A minibinder against a DUF6301 family protein

The starting design was a 66-residue minibinder that lay against a DUF6301 family protein from Buchananella hordeovulneris, touching it with two helices and a strand. Every structure and effect described here was computed rather than measured.

Target: MNDFRILSSERCLALIRAWVHARWPLTLEQGVVIAKQLEWKPSNVRTNLFCSDLAEADEADSRMTVVDGMVLRVSFPLSSIADEEKAFTLMICELVEQVEELLVKEWGEPYRDADRSGIRSSQWELCSGVTVRISWDRTTADASVWSPELTALMKESGSGE

Starting design: MRRRERPEKIAFALAADLDDPRAQRRSRSAYVRLRIRDEDGNLTGTLEAYVEDGEINLSFKLVEKE

Predicted structure:
């Protein structure tokens, strides 16, 4: 039996807010401090990789995307990965709804999208210039927080990532 | 490194992130496009990265100007 795990909505918000309220621009060193405060375990492979609450042993599931010592994006899971089409879709959707309800009250309506693969996303561009993206499908939910620099670049490039 | 090379490094870093199984799930139809501009702001090229059939594809295209 596969062990499916999912974060509480409170933990999801704590993670998202920690990165949103970081001092941007954020250095790799500063990002490592935040990750440790979130109780993510450092990977022994690379300094920008971490094991979150949801990681399996020795598998990093969270990362900082770093260029020239500066953090561009932080990506982390909100759930583990379910074995395909199990009943976990409801748990994932309920979590996303709970998290989004609270974020909508604070940040307003997100830009919502669904791609050809059935992956759905909600995205907020905040006044600070930071972007928050939540992506989910029937088997997993993930979040990412983008630096103001990356946000600006993605708007100019027209990328949907 | 010059400022104009930084967007290229960013695009490559984002493309390299796609080599992550979780990123591939989120990015199965994801698309990264970086527009490369000269000092006057004119578009001179586009770097694209995307996932297709579980593989990362990178392409660089020069903008043809009439």
């Amino acid at each position: 039996m596969n062990d499916f795990r999912i974060l509480s909505s409170e933990r999801c918000l704590a993670l998202i807010r920690a990165w949103v309220h970081a001092r941007w621009p954020l250095t790799l060193e500063q990002g490592v401090v935040i990750a440790k405060q979130l109780e993510w375990k450092p990977s022994n492979v690379r300094t920008n990789l971490f094991c979150s609450d949801l990681a399996e042993a020795d598998e990093a599931d969270s990362r900082m995307t770093v260029v020239d010592g500066m953090v561009l994006r932080v990506s982390f899971p909100l759930s583990s990965i379910a074995d395909e089409e199990k009943a976990f879709t409801l748990m994932i959707c309920e979590l996303v709804e709970q998290v989004e309800e609270l974020l909508v009250k604070e940040w307003g309506e997100p830009y919502r999208d669904a791609d050809r693969s059935g992956i759905r996303s909600s995205q907020w561009e905040l006044c600070s210039g930071v972007t928050v993206r939540i992506s989910w499908d029937r088997t997993t939910a993930d979040a990412s927080v983008w630096s103001p620099e990356l946000t600006a670049l993605m708007k100019e490039s027209g990328s949907g990532e | 490194m010059r400022r104009r090379e930084r967007p290229e490094k960013i695009a490559f870093a984002l493309a390299a992130d796609l080599d992550d199984p979780r990123a591939q799930r989120r990015s199965r139809s994801a698309y990264v496009r970086l527009r490369i501009r000269d000092e006057d702001g004119n578009l001179t090229g586009t770097l694209e990265a995307y996932v297709e059939d579980g593989e990362i594809n990178l392409s660089f295209k020069l903008v043809e100007k009439e």

In the binder's first helix, Ile10 and Leu14 rested on a hydrophobic patch formed by target Val67, Leu72, Leu150 and Leu153, while Asp17 paired with target Arg63 and Arg73. From the second helix, Arg22 and Arg26 reached target Asp142. The first strand ran beside the target helix bearing Leu153 and Ser157. Mutations are given at binder positions, and each mutant was compared with the baseline, the best design up to that point.

Arginine 6 to phenylalanine, leucine 14 to glutamine and arginine 33 to isoleucine together came out behind in the prediction. No reliable pose emerged. Arg6 had formed salt bridges with target Asp68 and Glu149, and Leu14 had rested on target Leu150, so the mutant may have suffered from losing a charge pair or burying a polar amide.

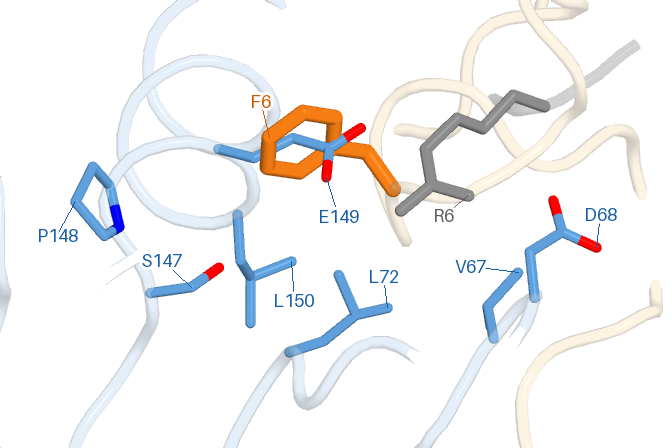
Arginine 6 to phenylalanine, overlaid on the baseline pose near target Asp68 and Glu149, with the old side chain gray, the new one orange and target residues blue. Only one of the repeated predictions is pictured each time, with dashes for its possible hydrogen bonds; the text goes by what most predictions agree on, which may be fewer bonds.

Aspartate 17 to isoleucine, aspartate 20 to tryptophan and arginine 33 to isoleucine were predicted to diminish binding. The placement became uncertain. Both aspartates had paired with target Arg63, and Asp17 also hydrogen-bonded to target Thr65, interactions that the hydrophobic replacements could not reproduce.

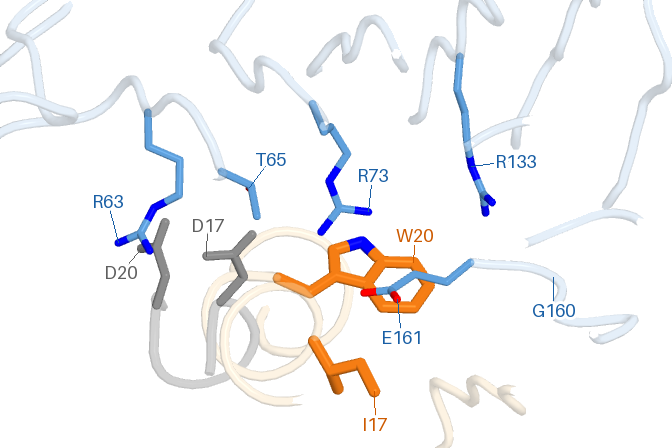
Aspartate 17 to isoleucine and aspartate 20 to tryptophan, overlaid on the baseline pose near target Arg63, Thr65 and Arg73.

With lysine 9 to arginine, aspartate 20 to asparagine and glutamine 24 to arginine, predicted binding was improved. Arg9 kept the salt bridge to target Asp68, loop residue Asn20 gave up the one to Arg63, and Arg24 made no lasting contact. Binder Pro21 settled against target Glu59, while Arg37 lost its pairing with target Glu156. These contacts did not clearly explain the gain. All three mutations entered the baseline.

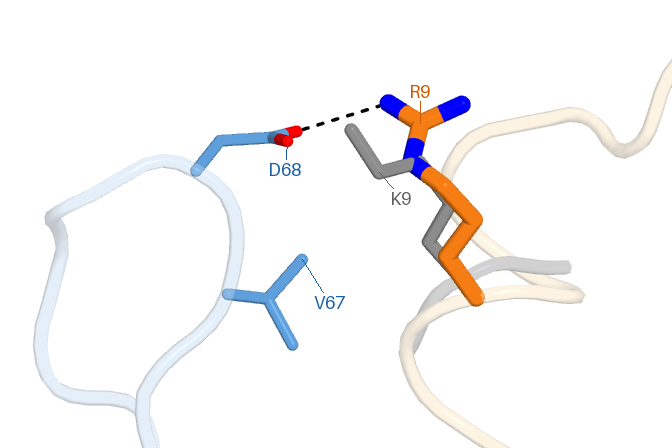
Lysine 9 to arginine, beside target Val67 and Asp68.

A mutant combining aspartate 17 to valine, aspartate 19 to tyrosine and arginine 33 to aspartate was predicted to bind far worse. It had no dependable pose. Asp19 and Arg33 had only grazed the target, making the loss of Asp17's polar contacts the likelier cause.

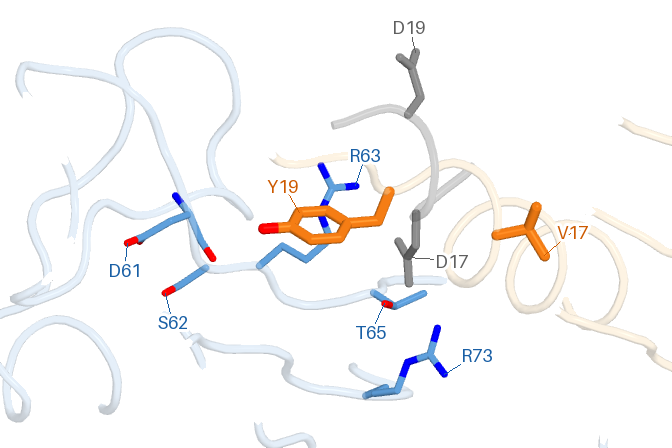
Aspartate 17 to valine and aspartate 19 to tyrosine, overlaid on the baseline pose near target Arg63, Thr65 and Arg73.

Alanine 13 to glutamine with phenylalanine 60 to valine was predicted to be neutral. The longer Gln13 lay against target Thr65 and Val67, but binder Asp17 lost its salt bridge to Arg73, perhaps offsetting the added packing. Position 60, in the third strand, stayed off the interface. The baseline was retained.

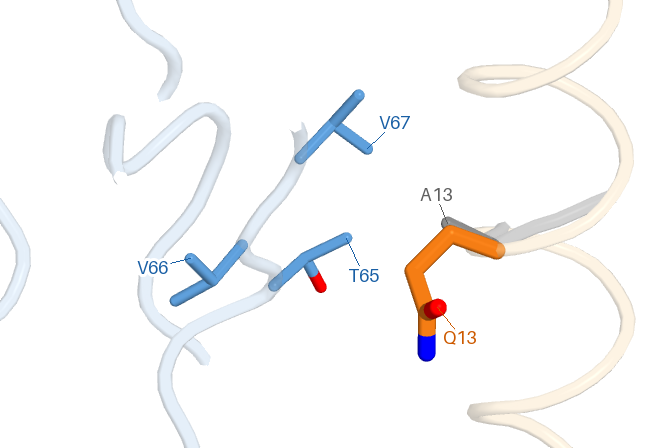
Alanine 13 to glutamine, beside target Thr65 and Val67.

Arginine 6 to valine, arginine 28 to lysine and arginine 33 to histidine left predicted binding essentially unchanged. Val6 traded the salt bridges for packing on target Leu153, while Lys28 and His33 had no persistent partners. Binder Arg26 gained a salt bridge to target Asp137. The mutations were not kept, but they suggested that none of these three arginines was indispensable.

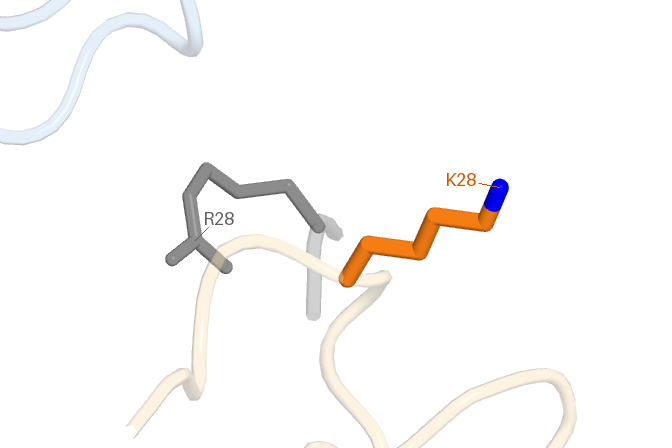
Arginine 28 to lysine, with the earlier binder overlaid on the new pose and no target residue near enough to draw.

Aspartate 17 to leucine, arginine 25 to isoleucine and arginine 33 to methionine were predicted to be strongly deleterious. No convincing complex was modelled. Leucine resembles aspartate in shape but could not pair with target Arg63 or Arg73, and the shorter Ile25, in the second helix, may not have reached target Ile81 as the arginine had.

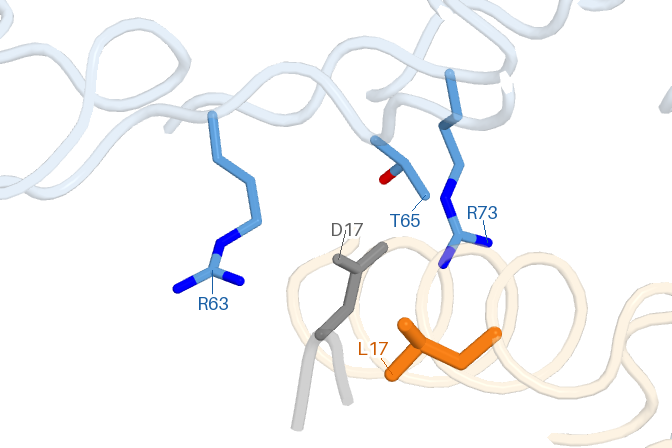
Aspartate 17 to leucine, overlaid on the baseline pose near target Arg63, Thr65 and Arg73.

Predicted binding was sharply reduced by aspartate 17 to glutamine with arginine 22 to lysine. The pose was unresolved. Arg22 had packed on target Pro77 and Ile81, paired with Asp142 and hydrogen-bonded to the backbone of Ser79 and Ala141. Lysine keeps the charge but lacks the broad guanidinium group that can serve several acceptors at once. Gln17 also removed a charge, so either mutation could have been responsible.

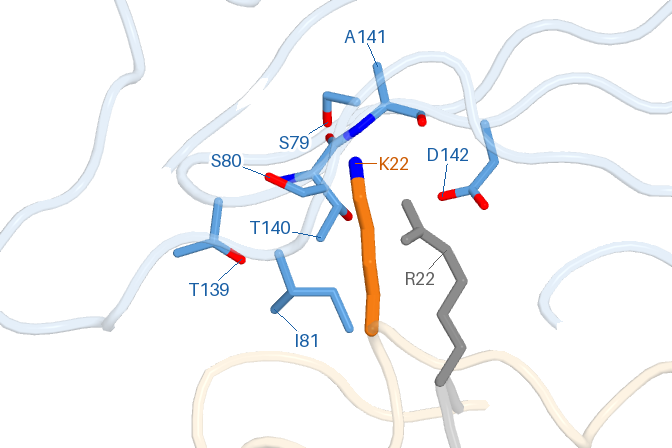
Arginine 22 to lysine, overlaid on the baseline pose near target Ser79, Ile81, Ala141 and Asp142.

The mutant carrying aspartate 19 to leucine, arginine 25 to valine and arginine 37 to serine came out behind in the prediction. Its placement was unreliable. Of the replaced residues, only Arg25 had made substantial contact, with target Ile81. Lost reach there, or valine's poor fit to a helix, may have contributed.

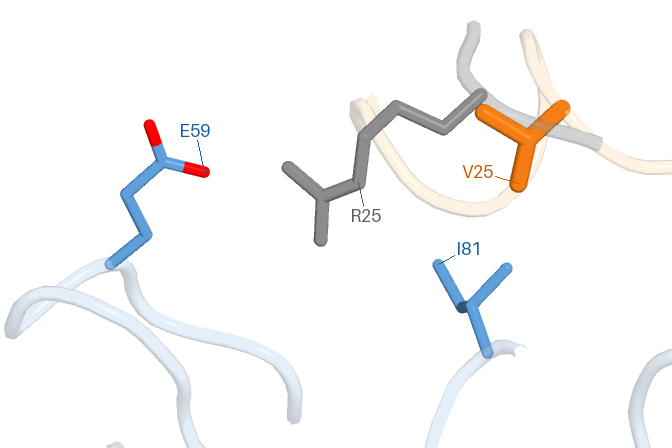
Arginine 25 to valine, near target Glu59 and Ile81.

Arginine 22 to methionine with arginine 37 to tyrosine was predicted to bind worse. Met22 preserved the packing on target Pro77 and Ile81 but lost the backbone hydrogen bonds and the salt bridge to Asp142. Tyr37, like the arginine before it, only brushed target Glu156. Despite new contacts elsewhere, the result suggested that position 22 needed its polar head as well as its aliphatic stem.

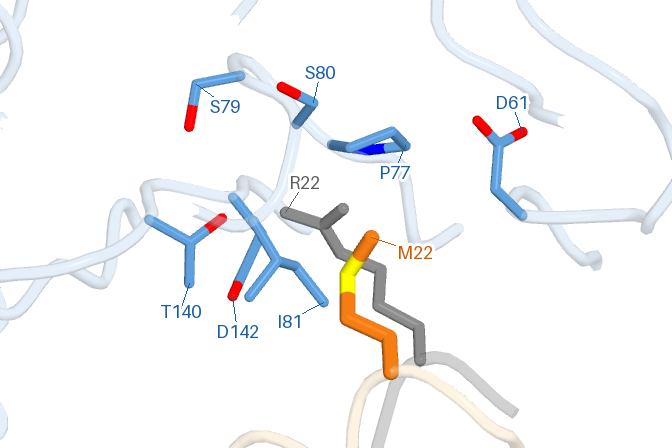
Arginine 22 to methionine, beside target Pro77, Ser79, Ile81 and Asp142.

Aspartate 17 to asparagine, serine 27 to valine and leucine 34 to glutamine were predicted to diminish binding greatly. No trustworthy pose remained. Asn17 kept the size of aspartate without its charge, and Gln34 put a polar group where leucine had met target Leu153 and Met154. Either could account for the loss, whereas loop residue Ser27 had had no regular target partner.

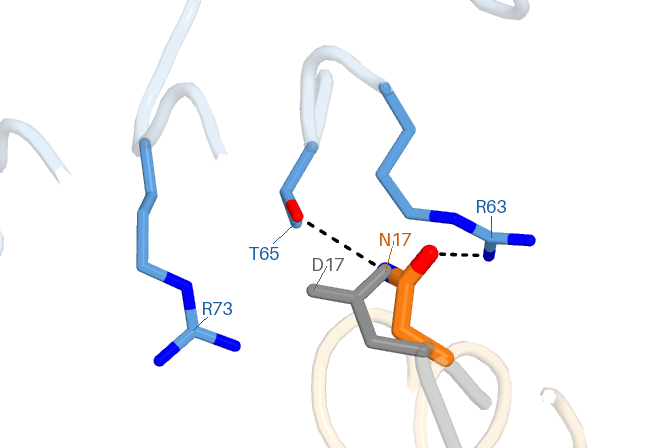
Aspartate 17 to asparagine, near target Arg63, Thr65 and Arg73.

With leucine 14 to tyrosine, arginine 25 to leucine and arginine 33 to lysine, the design fell far behind in the prediction. It could not be placed with confidence. The bulky tyrosine may have crowded the site at target Leu150, although Arg25's contact with target Ile81 was also at stake.

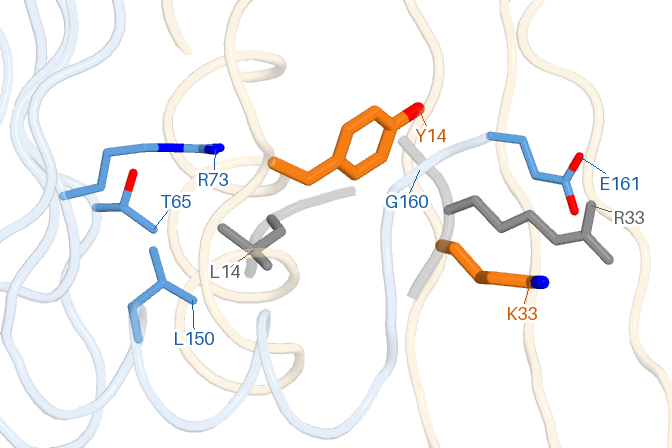
Arginine 33 to lysine and leucine 14 to tyrosine, overlaid on the baseline pose near target Arg73, Leu150 and Glu161.

Arginine 6 to glutamine, alanine 13 to proline and arginine 22 to lysine were predicted to be highly deleterious. The binding mode was left undefined. Proline lacks a backbone amide hydrogen and probably disrupted the first helix, while Lys22 may have weakened the network around target Asp142.

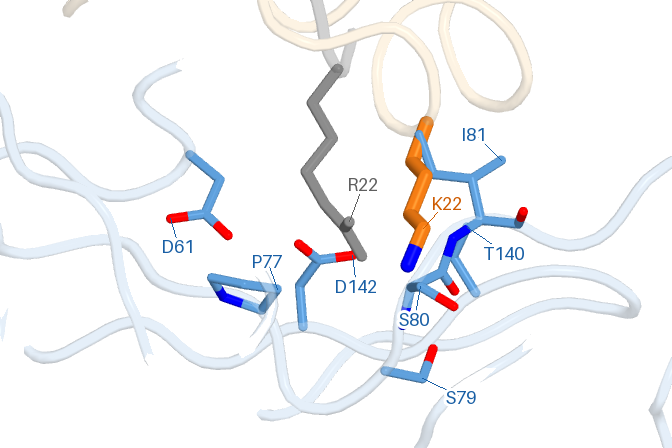
Arginine 22 to lysine, overlaid on the baseline pose near target Pro77, Ser79, Ile81 and Asp142.

Proline 7 to isoleucine, alanine 16 to arginine and leucine 47 to valine were predicted to boost binding. Ile7 packed on target Leu153, where the proline had made no sustained contact, plausibly extending the first helix's hydrophobic face. Binder Arg26 gained hydrogen bonds to the backbone of target Ser135 and Thr140. Arg16, however, sat near the like charge of target Arg46, and Val47 stayed off the interface, so not every mutation necessarily helped. All three joined the baseline.

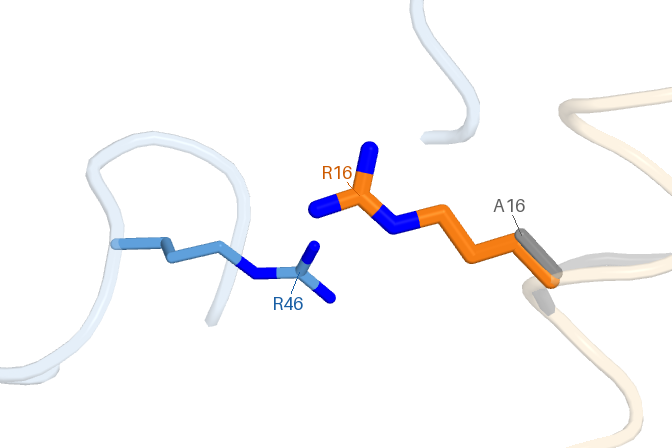
Alanine 16 to arginine, near target Arg46.

Leucine 18 to aspartate with leucine 34 to isoleucine came out far ahead in the prediction. Leu18 had lacked a stable target contact, whereas Asp18 formed a salt bridge with target Arg73 as Asp17 relinquished its own. Ile34, whose branched side chain suits a strand, packed on target Leu153 and Met154, which the leucine by then only skimmed. Binder Leu14 also met target Arg73, and Arg37 bonded to the backbone of target Ser157. Both mutations were carried forward, though their contributions could not be separated.

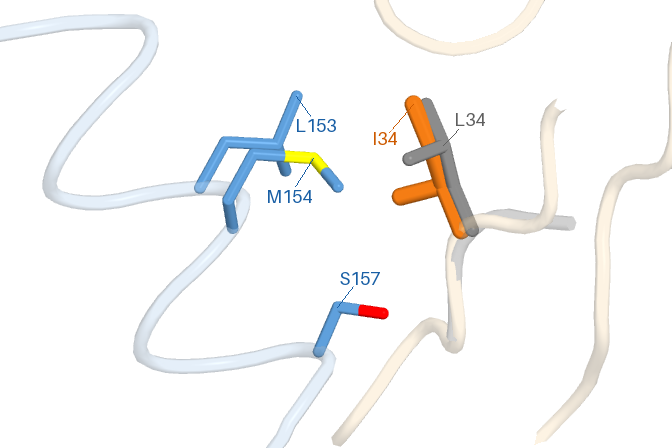
Leucine 34 to isoleucine, beside target Leu153, Met154 and Ser157.

Aspartate 18 to arginine, proline 21 to serine and arginine 37 to serine greatly reduced predicted binding. The charge reversal abolished the salt bridge to target Arg73, and Ser21 loosened the contact with target Glu59. Ser37 lost the hydrogen bonds to the backbone of target Glu156, Ser157 and Ser159, and binder Arg22 parted from Asp142. The damage was probably spread over several sites.

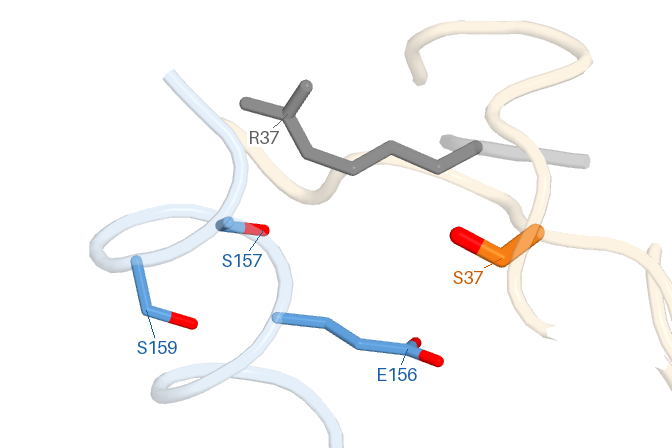
Arginine 37 to serine, near target Glu156, Ser157 and Ser159.

The best design was therefore the baseline that had acquired Asp18 and Ile34, and it also carried Ile7, Arg9, Arg16, Asn20, Arg24 and Val47. It had a confidently modelled interface and was predicted to bind far better than the start.

Final design: MRRRERIERIAFALARDDDNPRARRRSRSAYVRIRIRDEDGNLTGTVEAYVEDGEINLSFKLVEKE

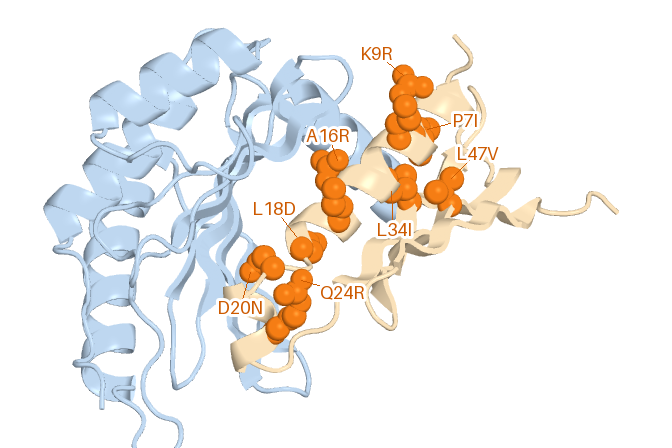
The final complex, with the target pale blue, the binder pale orange and side chains that differ from the start as orange spheres.

The predictions favored aliphatic side chains at binder positions 7, 10, 14 and 34, covering the target patch from Val67 and Leu72 to Leu150, Leu153 and Met154. They favored aspartates at 17 and 18, facing target Arg63, Thr65 and Arg73, and arginine at 22, joining Asp142 to nearby backbone. Arginines at 9, 25, 26 and 37 supported the rim, while positions 6, 28 and 33 tolerated some change. Although no mutation was tested alone, the pattern argued against replacing Asp17 or Arg22, shortening Arg25 or Arg37, putting positive charge at 18, placing polar or bulky residues at 14 or a polar one at 34, and introducing proline into the middle of the first helix.